User: The target is a SnoaL-like domain-containing protein.
Target sequence: MEKKIEKVRQFYTALAQGDFETVGALLSDDLVWHQPGQGALSGTYNGKQNVFAHLERMAQLSNGTFAIDQVDYVTDNGNLVAAAIAFAVSANGHSIEMKGVDLFNFENGFIKKVWLFSERIEEESRFWTALAQGC
Starting nanobody, numbered sequentially along the chain: QVQLVESGGGLVQAGGSLRLSCAASGSTFSILLMGWYRQAPGKQRDFLAVIMGDVFIKYADSVKGRFTISRDNAKNTAYLQMNSLKVEDTAVYYCAAMPYSPSLTMYWGQGTQVTVSS

Backbone model:
Amino acid sequence: MEKKIEKVRQFYTALAQGDFETVGALLSDDLVWHQPGQGALSGTYNGKQNVFAHLERMAQLSNGTFAIDQVDYVTDNGNLVAAAIAFAVSANGHSIEMKGVDLFNFENGFIKKVWLFSERIEEESRFWTALAQGC
Amino acid sequence: QVQLVESGGGLVQAGGSLRLSCAASGSTFSILLMGWYRQAPGKQRDFLAVIMGDVFIKYADSVKGRFTISRDNAKNTAYLQMNSLKVEDTAVYYCAAMPYSPSLTMYWGQGTQVTVSS
């Protein structure tokens, strides 16, 4: 059986490679995804289908440049897994990069809930809002 | 169920070009992403390119700069423009698509043969 930590590492590798079949296989159908802050993308996304629509919207707003650049470490406590990461995104003359923590809750071997935490959450919120308004 | 039909394969000389097409039909859901893979005899199926929406595009390093993926959302069709073809590109090329279904299932086409002669 694959450990939860290895499943989270696989999640990041699959995202970086565009392997969305693997990403989808790691997620529960009734996944709940919490995007932080008070920006255009912020809020709660219910269901794997809606989460993938959210990921598509992020890609569209960022001209495909959003990337998790670094996974520093991944650690667990019971059914919870925390990943210390860094991400970057640059589009339409705007750019940010910062550290974050992604928290994963597992149920029945699948990622059931995700909370994203950003080092500078207000800066990130303004970034996504600026991109959404520049359309 | 989604049905995928690849076309555009064939025989081409090294240095030449081919354009593959993949039409998706039968889906009650819009198509989230489409991709291209290939499999040479005796090898594992290799990822080549994926496009999600209109702007998120990834390529395998082996084809970056030579292959271009695109899609026509109105026709539910993906394309793979393959330039500067090499003998090593000889393989069966497969289209894949993932609709916005609740399960997000990946569907595969039957494949089209591409043969690059020296």
């Amino acid at each position: 059986m694959e450990k939860k930590i290895e499943k989270v590492r696989q999640f990041y590798t699959a995202l970086a490679q565009g392997d969305f079949e693997t990403v989808g296989a790691l997620l529960s159908d009734d996944l709940v995804w919490h995007q932080p802050g008070q920006g255009a993308l912020s809020g709660t996304y219910n269901g794997k289908q809606n989460v993938f629509a959210h990921l598509e919207r992020m890609a569209q707003l960022s001209n495909g440049t959003f990337a998790i650049d670094q996974v520093d470490y991944v650690t667990d406590n019971g059914n919870l897994v925390a990943a210390a990461i860094a991400f970057a995104v640059s589009a339409n003359g705007h750019s940010i990069e910062m550290k974050g923590v992604d928290l994963f809750n597992f149920e029945n071997g699948f990622i059931k809930k995700v909370w994203l935490f950003s080092e500078r959450i207000e800066e990130e919120s303004r970034f996504w809002t600026a991109l959404a308004q520049g359309c | 169920q989604v049905q995928l039909v690849e076309s555009g394969g064939g025989l081409v000389q090294a240095g030449g070009s081919l354009r593959l097409s993949c039409a998706a039909s039968g889906s009650t859901f819009s198509i989230l992403l489409m991709g291209w893979y290939r499999q040479a005899p005796g090898k594992q199926r290799d990822f080549l390119a994926v496009i999600m929406g209109d702007v998120f595009i990834k390529y395998a390093d082996s084809v970056k700069g030579r292959f271009t993926i695109s899609r026509d959302n109105a026709k539910n069709t993906a394309y793979l423009q393959m330039n500067s073809l090499k003998v090593e590109d000889t393989a069966v090329y497969y289209c894949a698509a993932m609709p916005y279904s609740p399960s997000l299932t990946m569907y595969w086409g039957q494949g089209t043969q591409v043969t690059v002669s020296s």

Advisor: All structures and binding outcomes here are computed predictions, and none is an experimental measurement.

User: Round 1 is V55L in the binder's CDR2, where valine rests against the target's Q60 and N63. What happens?

Advisor: The variant is predicted to bind more weakly than the starting design, which remains the incumbent. No reliable bound structure emerges, so any reason is a guess: leucine reaches farther than valine and may fit poorly at this helix end.

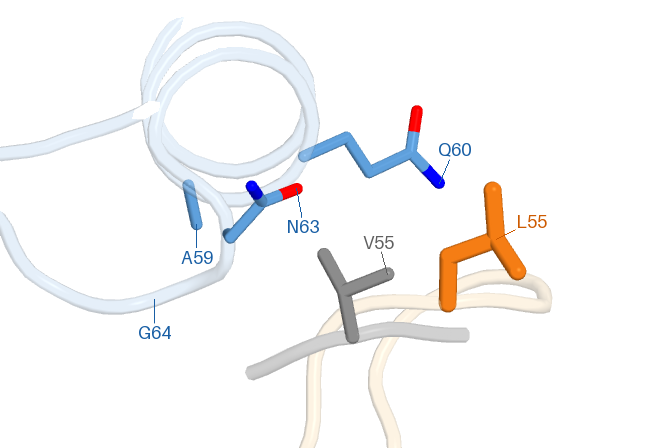
V55L beside target Q60 and N63, with the old side chain gray, the new one orange and target residues blue. The close-ups each come from a single predicted structure, whose polar contacts are dashed; the text counts only contacts that most of the models share.

User: Round 2 is L32I/G53N. In CDR1, L32 touches the target's F52 and E56, while G53 in CDR2 only grazes E56.

Advisor: Predicted binding is weaker, and the nanobody's placement becomes uncertain. Isoleucine branches closer to the backbone, and asparagine adds bulk where glycine has none. Either could disturb the fit.

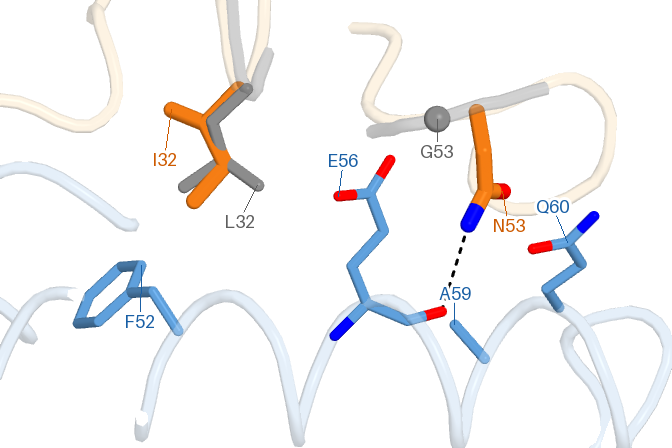
L32I/G53N near target F52 and E56.

User: What about L33P/M98V in round 3? L33 in CDR1 lies against the target's F20, and M98 in CDR3 against its F52.

Advisor: This pair is predicted to bind far more weakly, with no trustworthy arrangement of the complex. Both changes shorten a hydrophobic side chain facing an aromatic ring, and proline also constrains the backbone. Their separate costs are unknown.

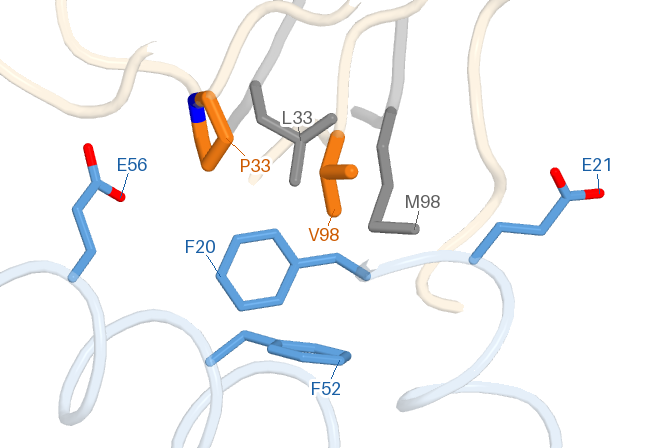
L33P/M98V with target F20 and F52.

User: Round 4 tries M52E/Y100F. The binder's M52 touches target F20 and E56. Its Y100, in CDR3, lies against A53 and E56, hydrogen-bonds to E56 and makes a backbone hydrogen bond to Q49.

Advisor: The prediction is much weaker binding, without a dependable structure. Glutamate would put a negative charge beside a hydrophobic ring and another acid, while phenylalanine lacks tyrosine's hydrogen-bonding hydroxyl. Either may contribute.

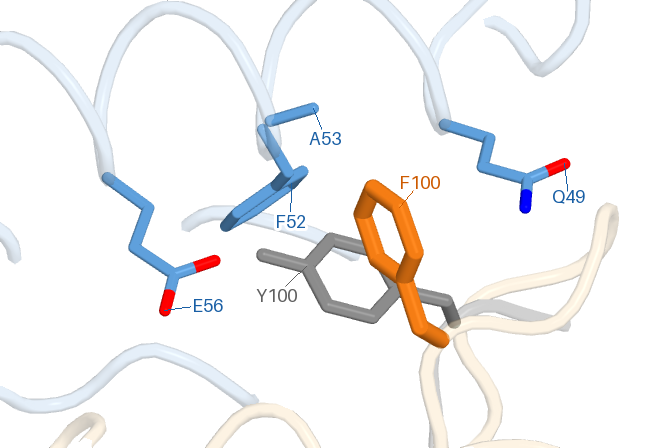
Y100F with target Q49, A53 and E56.

User: Round 5 is Y100N alone, replacing that same tyrosine against Q49, A53 and E56.

Advisor: It is predicted to bind about as tightly as the incumbent, which stays. Asparagine keeps only the backbone hydrogen bond to Q49, suggesting that tyrosine's side-chain contacts add little in this setting.

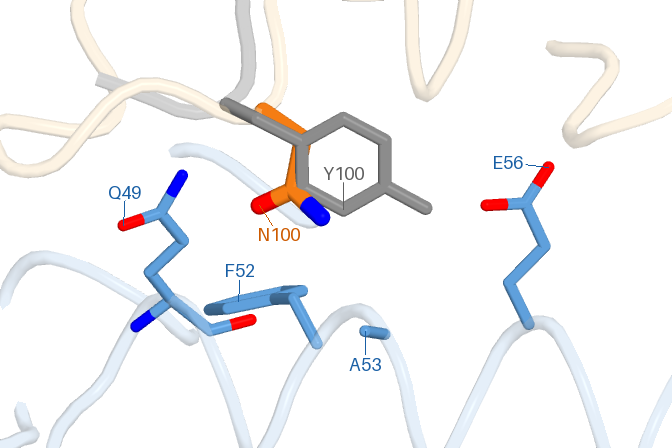
Y100N near target Q49, A53 and E56.

User: And Y100S in round 6, again in place of the tyrosine touching those residues?

Advisor: Serine is predicted to bind more weakly, and its complex cannot be placed with confidence. It may be too small to support the loop, but there are no contacts to explain the difference from asparagine.

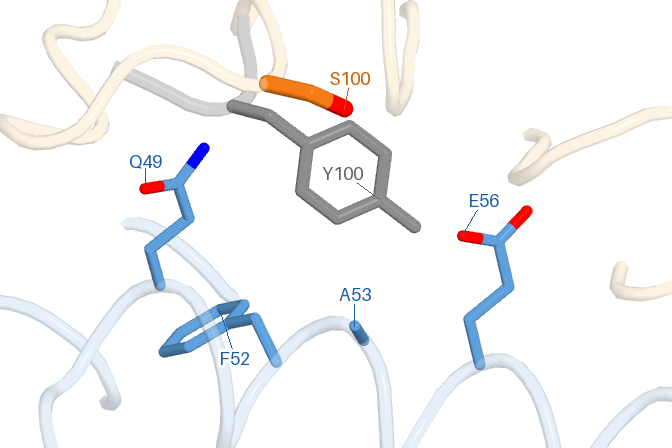
Y100S beside target Q49, A53 and E56.

User: Round 7 replaces that tyrosine, with its contacts to Q49, A53 and E56, through Y100L.

Advisor: This design is predicted to bind far more tightly and becomes the incumbent. Leucine gives up E56, keeps the backbone hydrogen bond and nestles against Q49, F52 and A53. Elsewhere, the binder's P102 gains contact with Q49, and its F56 loses A59. The likely benefit is hydrophobic packing on this stretch of target helix, particularly the F52 ring, which the tyrosine misses.

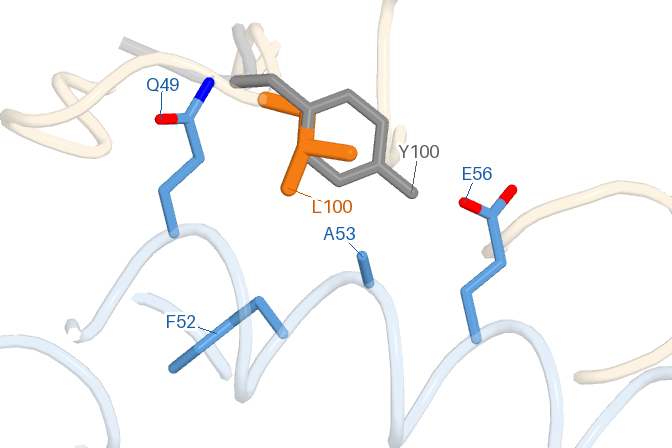
Y100L against target Q49, F52 and A53.

User: Round 8 is L100H/P102Y, both in CDR3. L100 has the contacts just described, and P102 touches the target's Q49.

Advisor: Much weaker binding is predicted, and the bound position is unresolved. Histidine is more polar than leucine, and exchanging proline for a bulky tyrosine may reshape the loop. The incumbent keeps L100.

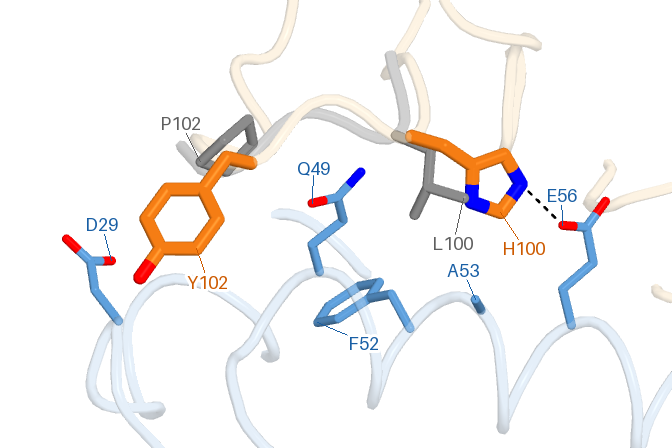
L100H/P102Y near target Q49, F52 and A53.

User: Round 9 brings D54N/K58R to CDR2. D54 has no lasting target contact, and K58 leans on the target's Q17.

Advisor: The pair is predicted to bind more tightly, so both changes carry forward. R58 keeps Q17 and adds a hydrogen bond to the backbone of A16, while the binder's V55 picks up G64. N54 stays clear of the target. Arginine's long reach and hydrogen-bond donors plausibly suit an exposed backbone carbonyl, though removing the charge at 54 could also matter.

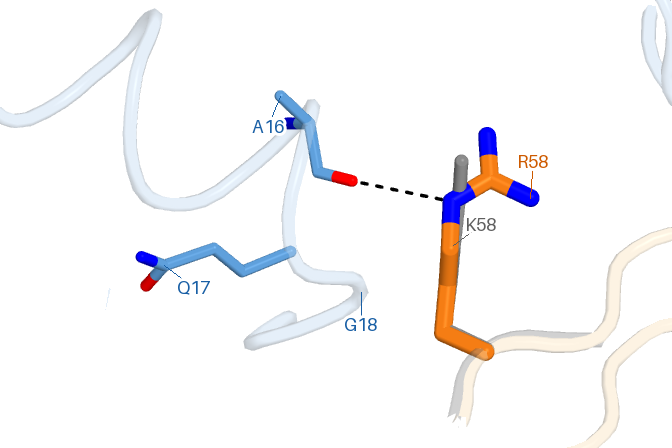
K58R with target A16, Q17 and G18.

User: Round 10 is R58K/L100Y. R58 engages the target's A16 and Q17, and L100 its Q49, F52 and A53.

Advisor: These reversions are predicted to bind far more weakly, and the incumbent stands. Lysine touches Q17 and G18 but loses the A16 bond. Tyrosine returns to A53 and E56, keeping the backbone bond to Q49 but missing F52, and the binder's P102 leaves Q49. Undoing the features gained in rounds 7 and 9 probably explains the drop.

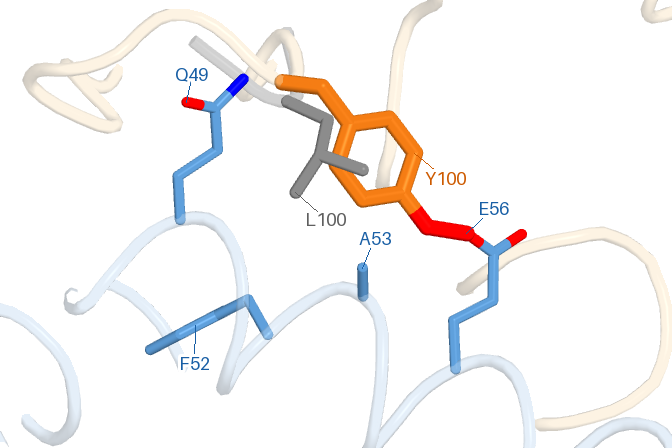
L100Y beside target F52, A53 and E56.

User: How does M52W/M106K fare in round 11? The binder's M52 touches target F20 and E56, and M106 in CDR3 touches E21.

Advisor: It is predicted to bind much more weakly. Yet tryptophan keeps F20 and E56 and adds L55 and A59, while lysine forms a salt bridge with E21, so the contacts do not explain the loss. Perhaps the rigid ring strains the fit, or the salt bridge fails to repay the cost of stripping water from its charges.

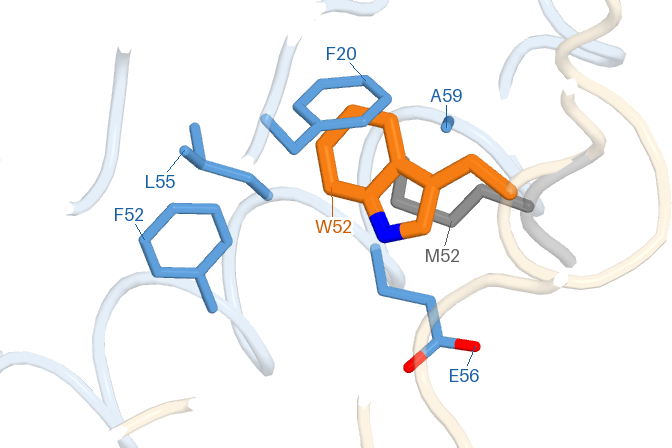
M52W with target F20, L55, E56 and A59.

User: Round 12 is G53M/P102A. The binder's G53 just brushes target E56 and Q60, and P102 sits against Q49.

Advisor: Predicted binding is far weaker, with no convincing placement on the target. Methionine may crowd the helix, and alanine may loosen CDR3. Neither change is tested alone.

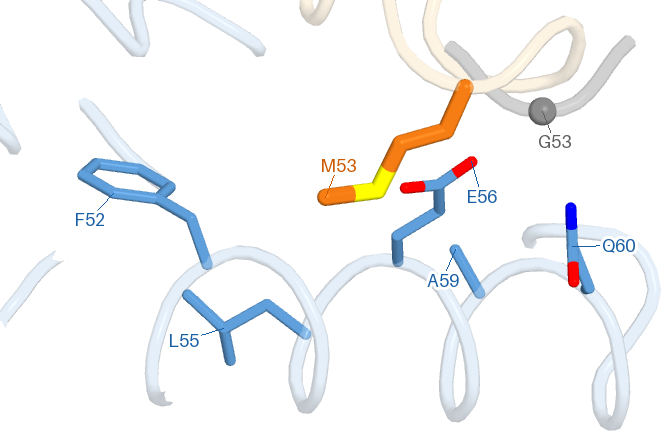
G53M near target E56 and Q60.

User: Round 13 tries F29D/F56M. F29 in CDR1 hardly reaches the target's Q49, while F56 in CDR2 covers G18 and F20.

Advisor: The variant is predicted to bind far more weakly. D29 makes no stable contact, and M56 keeps F20 but trades G18 for A59 and G64. A flat ring may suit the surface at G18 better. Alternatively, F29 may support CDR1 from within, a role a charged aspartate would fill poorly.

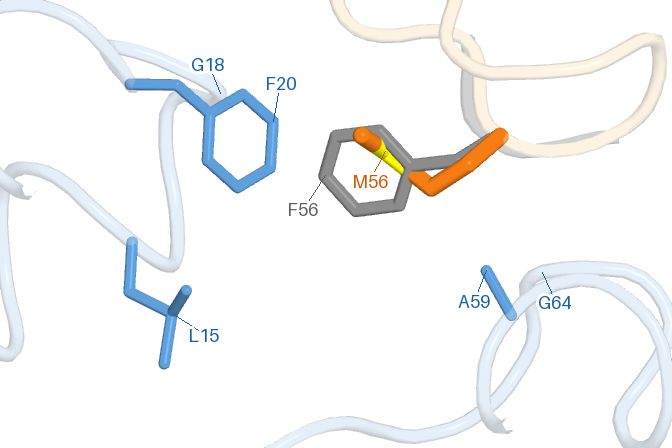
F56M among target G18, F20, A59 and G64.

User: Round 14 is L100Y/L104M in CDR3. L100 lies against the target's Q49, F52 and A53, with its backbone bond to Q49, and L104 touches K48 and F52.

Advisor: This combination is predicted to bind more tightly and takes over as incumbent. M104 keeps K48 and F52 and adds Q49. Tyrosine loses the backbone bond, but now packs where leucine did and also hydrogen-bonds to E56. The binder's M98 shifts from E21 to F20, and P102 leaves Q49. Flexible methionine may let the loop settle so that tyrosine reaches F52, which it misses in round 10, though L104M is never tested alone.

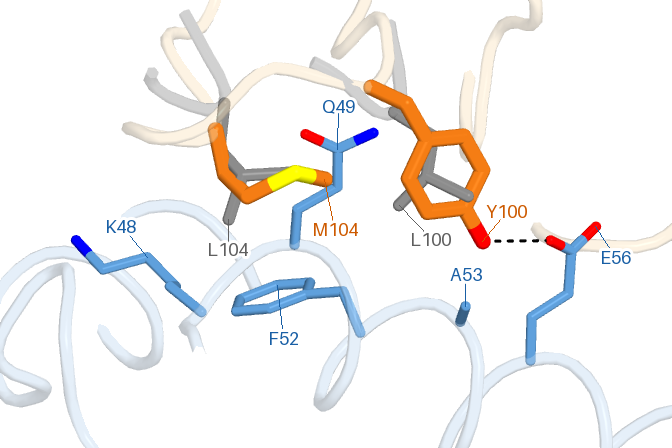
L100Y/L104M against target K48, Q49, F52, A53 and E56.

User: Round 15 is L32Q, replacing the CDR1 leucine that touches the target's F52 and E56.

Advisor: Far weaker binding is predicted, so the change is dropped. Glutamine still touches F52 and hydrogen-bonds to its backbone, but loses E56. The binder's Y100 regains its backbone bond to Q49 while losing its packing on Q49 and F52, and R58 gains a bond to the backbone of G64. The new hydrogen bonds apparently cannot make up for poorer hydrophobic cover around F52.

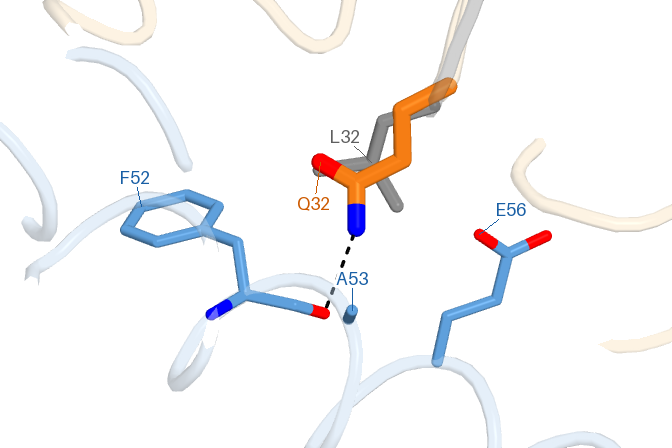
L32Q beside target F52, A53 and E56.

User: Which design is best overall?

Advisor: The round 14 design, which differs from the start by D54N/K58R/L104M, with tyrosine back at 100. It is predicted to bind far more tightly than the start, and its interface is modelled with confidence.
Final sequence: QVQLVESGGGLVQAGGSLRLSCAASGSTFSILLMGWYRQAPGKQRDFLAVIMGNVFIRYADSVKGRFTISRDNAKNTAYLQMNSLKVEDTAVYYCAAMPYSPSMTMYWGQGTQVTVSS

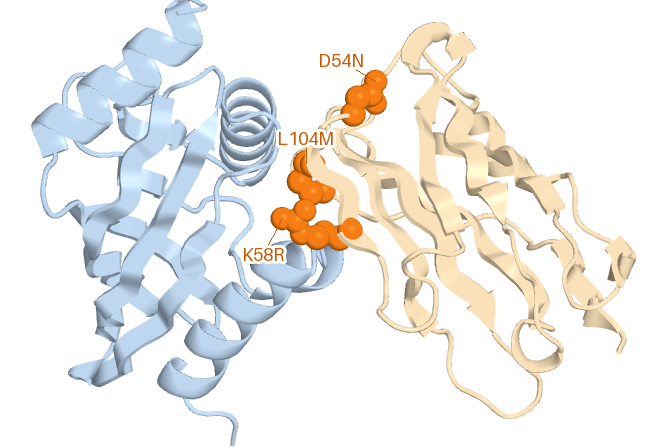
The whole final complex, with the target pale blue, the binder pale orange and side chains that differ from the start as orange spheres.

User: What does this target want from a binder?

Advisor: The predictions favor hydrophobic cover for the target's F20 and F52. Binder L33, M52, F56 and M98 surround F20, while L32, M98, Y100 and M104 surround F52. Position 100 does best when it reaches F52 along with Q49 and A53, as leucine does, or as tyrosine does alongside M104. Around this core, they favor arginine at 58 reaching the backbone of A16, paired with asparagine at 54, and a compact valine at 55.

They disfavor glutamine at 32, leucine at 55 and serine at 100. With less certainty, because these changes come in pairs, they also discourage charge or a large ring at 52, a side chain at 53, shorter residues at 33 and 98, and replacing F29, F56, P102 or M106. Added hydrogen bonds and salt bridges are no guarantee of tighter predicted binding, and preserving the close fit around the target's aromatic rings appears to matter more.